The target is a pectinesterase inhibitor domain-containing protein from Linum tenue, possibly a single domain of it.

Target sequence: MEDLVGVSMKLTARNATRIVKRISRMLITRGAAMDPYCRHALGDCLELYADAKGELNDAAKDVFEYRDCFKANVEVSAAMDSASTCEDGFRERRYRSGHPLAVENEVFFRLTAVLLSFINMLHYN

Starting nanobody, numbered sequentially along its chain: QVKLQESGGGLVQPGESLTLSCAVSVRGGSIDEMGWYRQAPGKQREMVASINDYFTPLYLDSVKGRFTVSRDNTKNTVKLQMNSLKPEDTAIYYCNADIAEGEDSYDYWGQGTQVTVSS

This is the structural model for those sequences.
């Protein structure tokens, strides 16, 4: 079980890194068609996924160094909420389905859900 | 060691087409994303197109519908098909690869290939 948690954490952290870099690429594209609303929502998502990377790093330490699966669960849940919060930011501003991060948010949410399931199975004692 | 080798640049007339190609040599890592950037004299480098295995390609708005990025994972090659070229497309075009090493990834750049569209 620890091996599955370790692999899942690595894959999830890499996915967060990919999303941060992809948002950064979108933001540095100076195309005239990016409206200020979309740019602002992307900036918010960039911060959310950068925080999620930190939360996943902390969760890995809590599982493997400190054997604290409860705290790791809280941290991975917070990372999962980054995807939901990013998604809600686009919806609140009337951005329709097909916004630029819809697939990224769904994939990251599912990766964190799998990771939480593995952490829940790992309970020490 | 990572090496990127661009090819396909040149001088063309407006309305003509070019295909840029970039071969990426990598040892011990996986390529997360590949793409093309360009820089005209006195301007900042800008992303033209970006492609990975998971998400739809990204394009600079001014090239959408004219340029198509594609990737061949068996040869680690990225191509940029540039149709309906305009003088404003004149720039040095750089190949980019974002290569995963553990939990992090790092950007690598080619030397650049000149594309000139005569005015």
């Amino acid at each position: 079980m620890e091996d599955l948690v370790g692999v899942s954490m690595k894959l999830t952290a890499r996915n967060a890194t990919r999303i941060v870099k992809r948002i950064s690429r979108m933001l540095i594209t100076r195309g005239a068609a990016m409206d200020p609303y979309c740019r602002h929502a992307l900036g918010d998502c960039l911060e959310l996924y950068a925080d999620a990377k930190g939360e996943l790093n902390d969760a890995a330490k809590d599982v493997f160094e400190y054997r604290d699966c409860f705290k790791a669960n809280v941290e991975v849940s917070a990372a999962m909420d980054s995807a939901s919060t990013c998604e809600d930011g686009f919806r609140e501003r009337r951005y329709r389905s097909g916004h630029p991060l819809a697939v990224e948010n769904e994939v990251f949410f599912r990766l964190t859900a799998v990771l939480l399931s593995f952490i829940n199975m790992l309970h020490y004692n | 060691q990572v090496k990127l080798q661009e090819s396909g640049g040149g001088l063309v007339q407006p309305g003509e087409s070019l295909t840029l190609s970039c071969a990426v040599s990598v040892r011990g890592g996986s390529i997360d994303e590949m793409g093309w950037y360009r820089q005209a004299p006195g301007k900042q480098r800008e992303m033209v197109a970006s492609i990975n295995d998971y998400f739809t390609p990204l394009y600079l708005d001014s090239v959408k519908g004219r340029f198509t990025v594609s990737r061949d994972n068996t040869k680690n090659t990225v191509k940029l098909q540039m149709n309906s070229l305009k003088p404003e497309d004149t720039a040095i075009y750089y190949c980019n690869a974002d290569i995963a090493e553990g939990e992090d990834s790092y950007d690598y750049w080619g030397q650049g290939t000149q594309v000139t569209v005569s005015s």

Every structure and every effect on binding described here is predicted by computation, and none is measured.

The first trial makes three replacements in the binder: Ser50→Gln in CDR2, and Asp98→Tyr and Gly102→Gln in CDR3. Asp98 forms salt bridges with the target's Lys21 and Arg25, while Ser50 only grazes target Arg25 and Gly102 only grazes target Arg14. The predicted effect is negative, and the starting design remains the parent sequence, the best so far and the basis for the next trial. The variant cannot be placed reliably on the target. Loss of the carboxylate at position 98 is a plausible cause, but all three replacements add bulk, and their effects cannot be separated.

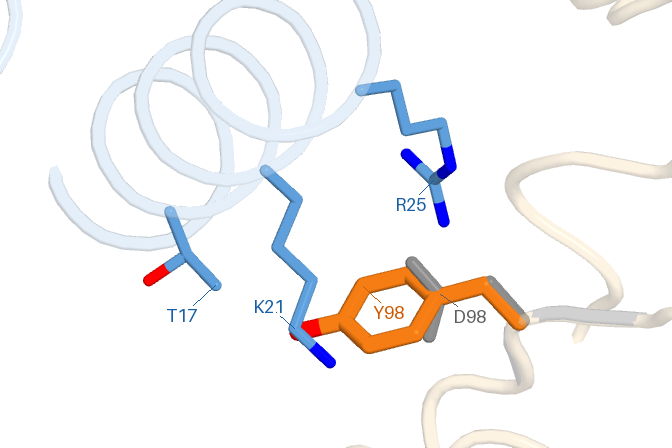
Asp98→Tyr laid onto the parent's pose near target Thr17, Lys21 and Arg25, with the old side chain in gray, the new one in orange and the target's residues in blue. Dashes in these pictures mark polar contacts in a single prediction; the text follows the consensus of the predictions, so the two can differ.

The second trial combines Phe55→Leu and Leu58→Ser in CDR2 with Asp107→Asn in CDR3. Phe55 rests against the target's Arg22, Val103 and Glu104, Leu58 lies on its Arg22, Arg25 and Met26, and Asp107 pairs with its Arg25. Predicted affinity is much lower, and the parent sequence is kept. No dependable binding geometry emerges. The variant gives up nonpolar surface and a negative charge together, and either loss could matter.

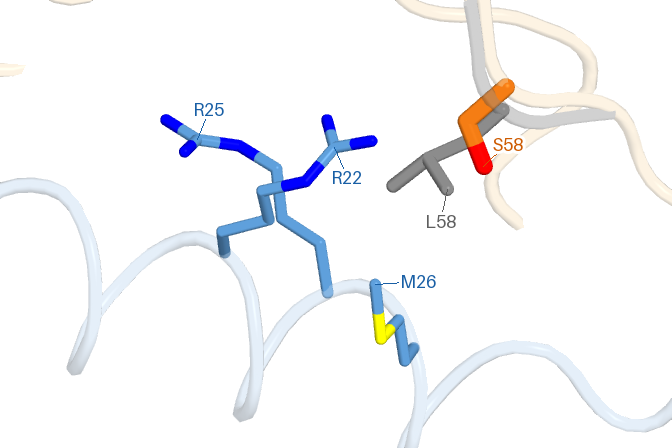
Leu58→Ser laid onto the parent's pose, with target Arg22, Arg25 and Met26.

The third trial brings Ser30→Tyr and Asp32→His to CDR1, along with Leu58→Gln. Ser30 hydrogen-bonds to target Arg14, Asp32 forms salt bridges with target Arg14 and Arg18, and Leu58 covers the patch around target Met26. By the model, this variant is less likely to bind, so it is set aside. Its position on the target is uncertain. A polar amide may suit the methionine and the arginine stems less well than leucine does, though the CDR1 changes could equally be responsible.

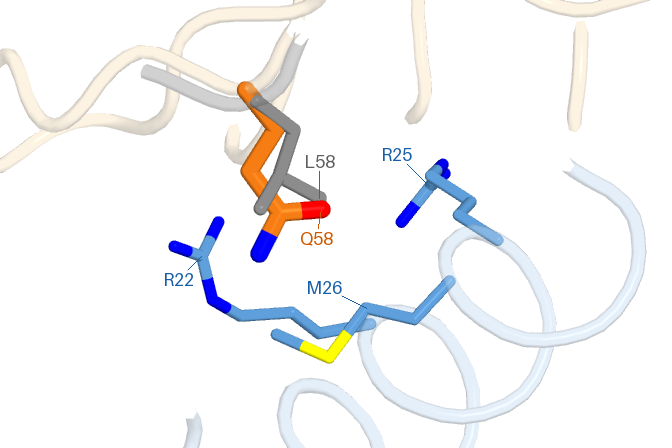
Leu58→Gln superimposed on the parent's pose beside target Arg22, Arg25 and Met26.

The fourth trial is a single replacement in CDR1, Glu33→Gln. The glutamate lies against target Arg25 and forms a salt bridge with it. Computed binding goes down, leaving the parent sequence in place. The model finds no convincing arrangement for the complex. Glutamine has nearly the shape of glutamate but no charge, which suggests that the charge is what counts in this arginine-rich region.

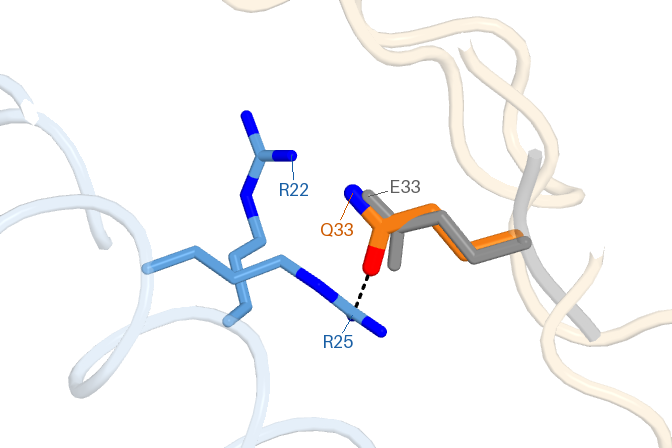
Glu33→Gln, shown with target Arg22 and Arg25.

In the fifth trial, Asp107→Glu lengthens the CDR3 side chain that pairs with target Arg25. The variant is inferior by the score and is dropped. It has no well-defined pose from which to read contacts. Since the charge is preserved, the extra methylene may misplace the carboxylate or disturb the loop.

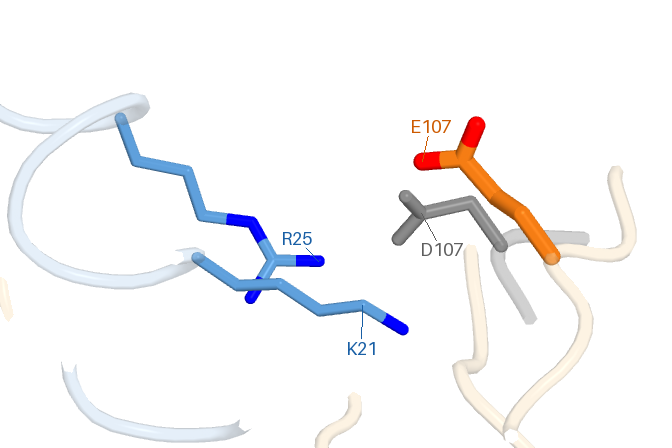
Asp107→Glu near the target's Lys21 and Arg25.

The sixth trial tests Thr56→Ser in CDR2, where the threonine has a backbone hydrogen bond with target Arg22. Predicted affinity is essentially unchanged, and the parent sequence keeps its threonine. Serine preserves the bond, as one would expect of a main-chain interaction, so the methyl group appears dispensable. A salt bridge appears between the binder's framework Asp61 and target Arg30, without evident benefit.

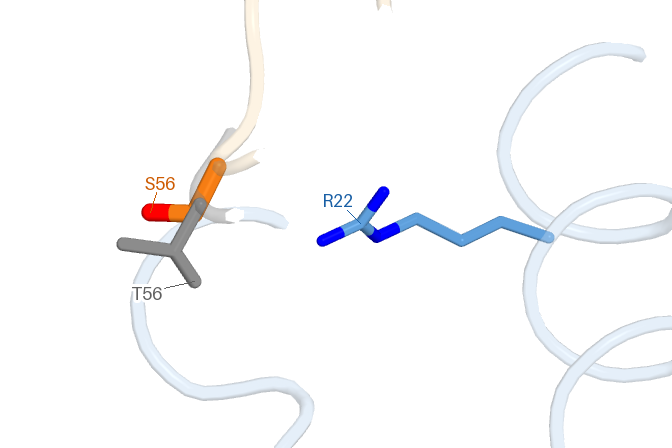
Thr56→Ser beside target Arg22.

The seventh trial, Phe55→Thr, replaces the ring that lies against the target's Arg22, Val103 and Glu104. The predicted effect is neutral, and the replacement is not carried forward. Threonine still touches Val103, loses Glu104 and now hydrogen-bonds to Arg22. The polar bond may compensate for the smaller surface. This tolerance also hints that Phe55→Leu is not the main problem in the second trial.

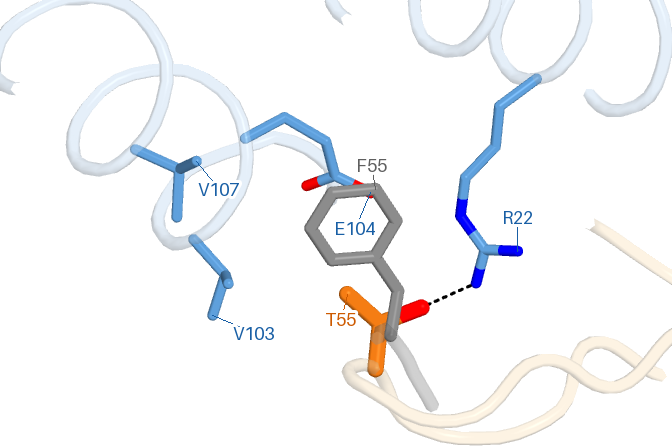
Phe55→Thr among target Arg22, Val103, Glu104 and Val107.

The eighth trial, Asp107→Arg, reverses the charge of a binder residue that forms a salt bridge with target Arg25. Computed binding goes down, and the parent sequence stands. The variant does not settle into a trustworthy pose. Repulsion from target Arg25 and nearby Lys21 is a reasonable inference, but glutamate also fares poorly here, so the short reach of aspartate probably matters as well as its charge.

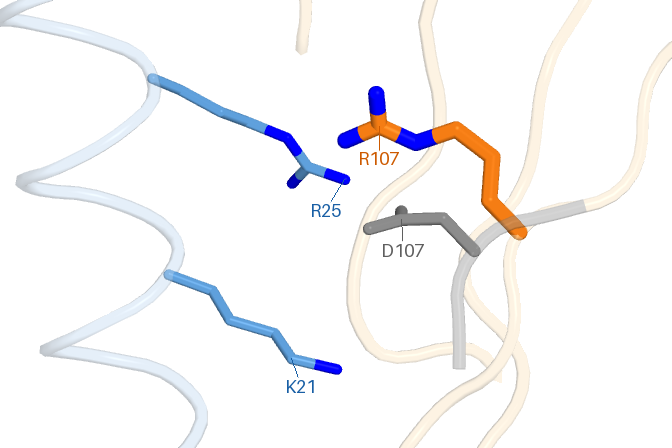
Asp107→Arg, drawn with target Lys21 and Arg25.

The ninth trial pairs Asp32→Tyr in CDR1 with Ser105→Val in CDR3. Asp32 has salt bridges to target Arg14 and Arg18, and Ser105 hydrogen-bonds to target Lys21 through both backbone and side chain. The predicted effect is strongly positive, and the variant becomes the parent sequence. Tyr32 lies against Arg14 and Arg18, while Val105 rests on the target's Arg14 and Thr17. Arginine offers a hydrocarbon stem and a flat guanidinium group, both good partners for an aromatic ring, and valine can cover the adjoining helix surface.

The neighbors shift too. The binder's Asp53 takes over the salt bridge to target Arg18, its Asn52 meets target Arg22, and its Tyr54 moves from target Arg18 to target Val103. Binder Ser30 loses its bond to Arg14, and binder Glu33 its salt bridge to Arg25. Closer nonpolar packing probably outweighs the lost polar bonds, though neither replacement can be credited alone.

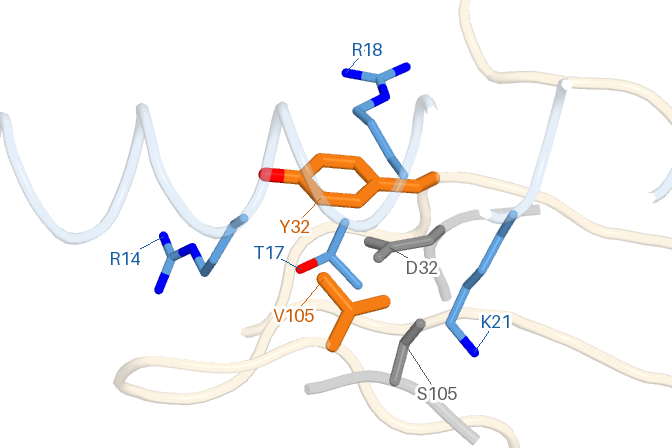
Asp32→Tyr and Ser105→Val with target Arg14, Thr17, Arg18 and Lys21.

The tenth trial, Ala100→Gly, removes a CDR3 methyl group that sits against target Arg14. Predicted affinity is higher, and the glycine joins the parent sequence. Position 100 now scarcely reaches Arg14, but binder Ser30 regains its hydrogen bond to that residue, and binder Asp104 gains a salt bridge with target Lys53. The benefit seems indirect: the space or backbone freedom that glycine provides may let the loop seat itself better.

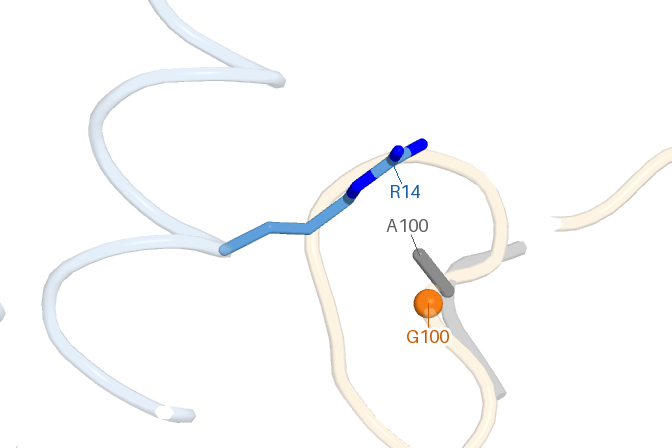
Ala100→Gly next to target Arg14.

The eleventh trial makes one replacement in each CDR: Ser30→Asn, Thr56→Gln and Glu103→Leu. Ser30 hydrogen-bonds to target Arg14, Thr56 has its backbone bond with target Arg22, and Glu103 leans on target Lys10. The variant is superior by the score, and all three replacements pass into the parent sequence. Leu103 spreads across the target's Met9, Lys10 and Ala13, Gln56 keeps the backbone bond, and Asn30 merely brushes target Leu11. Binder Tyr32 loses a hydrogen bond to Arg14, and binder Glu33 loses packing against Arg22. The fit of leucine to a largely nonpolar patch is the most natural explanation, although this trial does not isolate it.

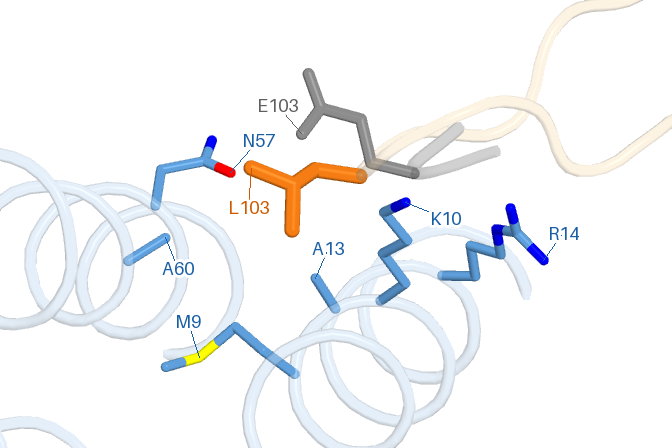
Glu103→Leu amid target Met9, Lys10, Ala13, Arg14, Asn57 and Ala60.

The twelfth trial reverses a CDR3 charge with Glu101→Lys. The glutamate makes only glancing contact with target Arg14. Computed binding holds about level, and the parent sequence retains Glu101. Lysine is just as loosely engaged, which suggests that charge matters little for a side chain so far toward the margin, even on a basic surface.

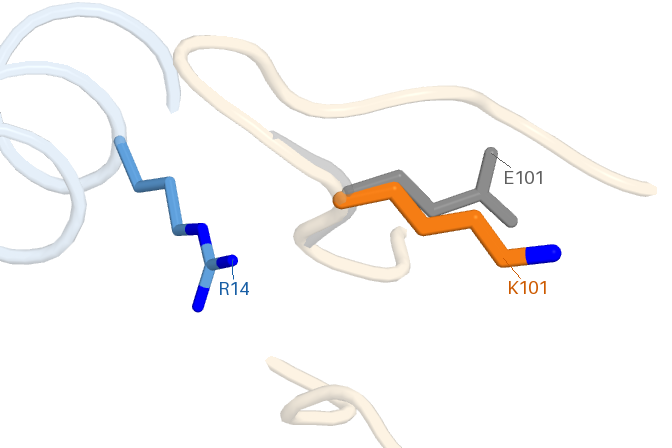
Glu101→Lys in the vicinity of target Arg14.

The thirteenth trial combines Leu58→Val, Asp104→Gln and Val105→Glu. Leu58 lies on the target's Arg22, Arg25 and Met26, Asp104 pairs with its Lys53, and Val105 covers its Arg14, Thr17 and Lys21. By the model, the variant is far less likely to bind, and it is discarded. No reliable complex is predicted. Shortening the leucine, neutralizing the aspartate and putting a charge on a packed surface could each contribute.

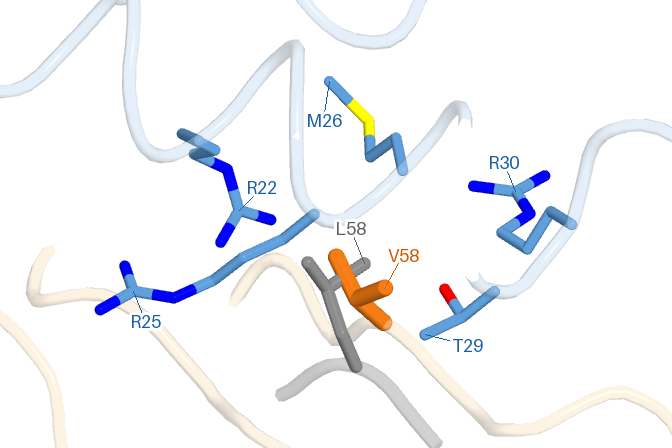
Leu58→Val with target Arg22, Arg25, Met26, Thr29 and Arg30.

In the fourteenth trial, Asn30→Val alters the CDR1 residue that lightly touches target Leu11. The score barely distinguishes the variant from the parent sequence, which is kept. Valine makes no persistent contact with the target, so position 30 seems to contribute little at this stage. Elsewhere, binder Lys64 approaches the like-charged target Arg30 at no apparent cost.

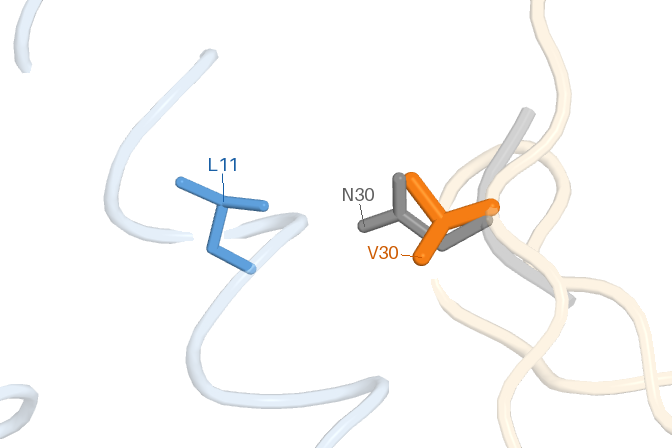
Asn30→Val near target Leu11.

The fifteenth trial introduces Asp98→Phe and Leu103→Met in CDR3. Asp98 forms a salt bridge with target Arg25, and Leu103 rests on target Met9, Lys10 and Ala13. The predicted effect is strongly negative, so neither replacement is retained. The binder's placement becomes uncertain. Methionine is a fairly conservative substitute for leucine, so suspicion falls on the aromatic ring at position 98, as in the first trial, though neither trial tests that position alone.

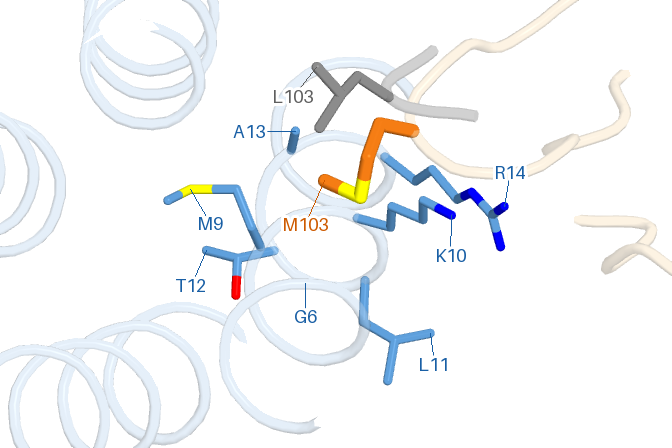
Leu103→Met laid onto the parent's pose along the target stretch that includes Met9, Lys10, Ala13 and Arg14.

The sixteenth trial, Gly100→Glu, adds an acidic side chain where the binder hardly touches target Arg14. Computed binding goes down sharply, and the glycine stays. Glu100 does lie against Arg14 and form a salt bridge with it, and binder Glu33 regains its bridge to target Arg25. However, binder Leu103 loses target Met9 and Ala13, binder Asp104 loses target Lys53, and binder Lys64 comes near target Arg30. With glycine ahead of both alanine and glutamate, a side chain here probably displaces the CDR3 loop, costing more than a new ion pair returns.

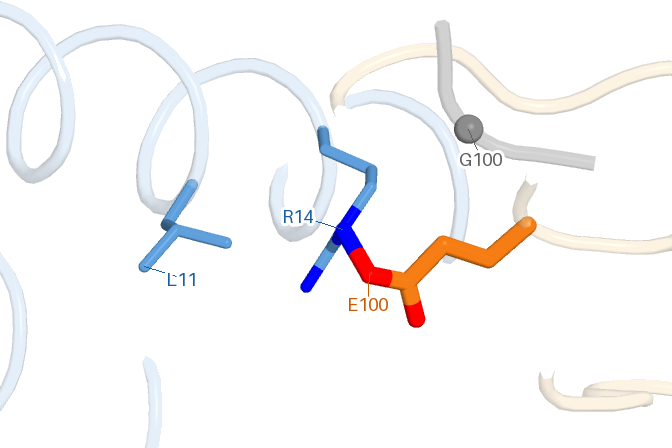
Gly100→Glu with target Leu11 and Arg14.

The best design overall comes from the eleventh trial and carries Ser30→Asn, Asp32→Tyr, Thr56→Gln, Ala100→Gly, Glu103→Leu and Ser105→Val. Its predicted affinity is much higher than that of the starting design, and its interface is modelled with confidence.

Final sequence: QVKLQESGGGLVQPGESLTLSCAVSVRGGNIYEMGWYRQAPGKQREMVASINDYFQPLYLDSVKGRFTVSRDNTKNTVKLQMNSLKPEDTAIYYCNADIGEGLDVYDYWGQGTQVTVSS

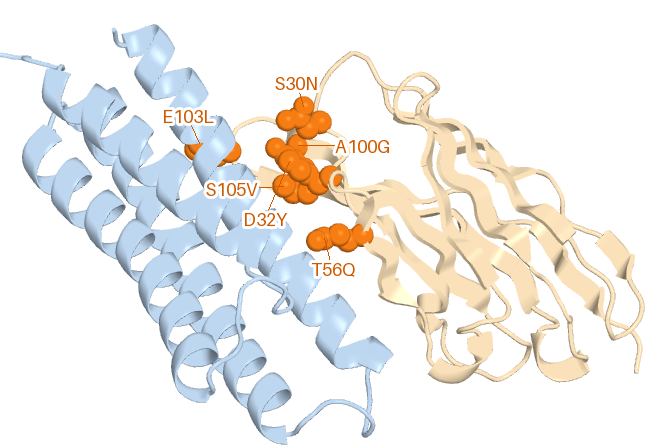
The whole final complex, with the target in pale blue, the binder in pale orange and the side chains that differ from the start as orange spheres.

This target presents a helical face rich in arginine and lysine, and the predictions favor a binder that combines well-placed acids with nonpolar cover. The acids in the final interface are Glu33, paired with target Arg22, Asp53 with Arg18, Asp98 with Arg25 and Asp104 with Lys53. Of these, only Glu33 is tested alone, in the starting design, where its charge appears to matter. Aspartate is also preferred at binder position 107, although it is not among the final contacts.

For cover, the predictions favor an aromatic ring at binder position 32 against target Arg14 and Arg18, a valine at 105 over Arg14, Thr17 and Lys21, and leucines at 103 over Met9, Lys10 and Ala13 and at 58 over Arg22, Arg25 and Met26. These preferences rest on combined replacements. Glycine is favored at position 100, while positions 30, 55, 56 and 101 tolerate some change.

The changes to avoid, by the model, are neutralizing Glu33, lengthening Asp107 or reversing its charge, and adding bulk at position 100, even for the sake of a salt bridge. Less certainly, the predictions disfavor aromatic residues at position 98 and smaller or more polar ones at position 58.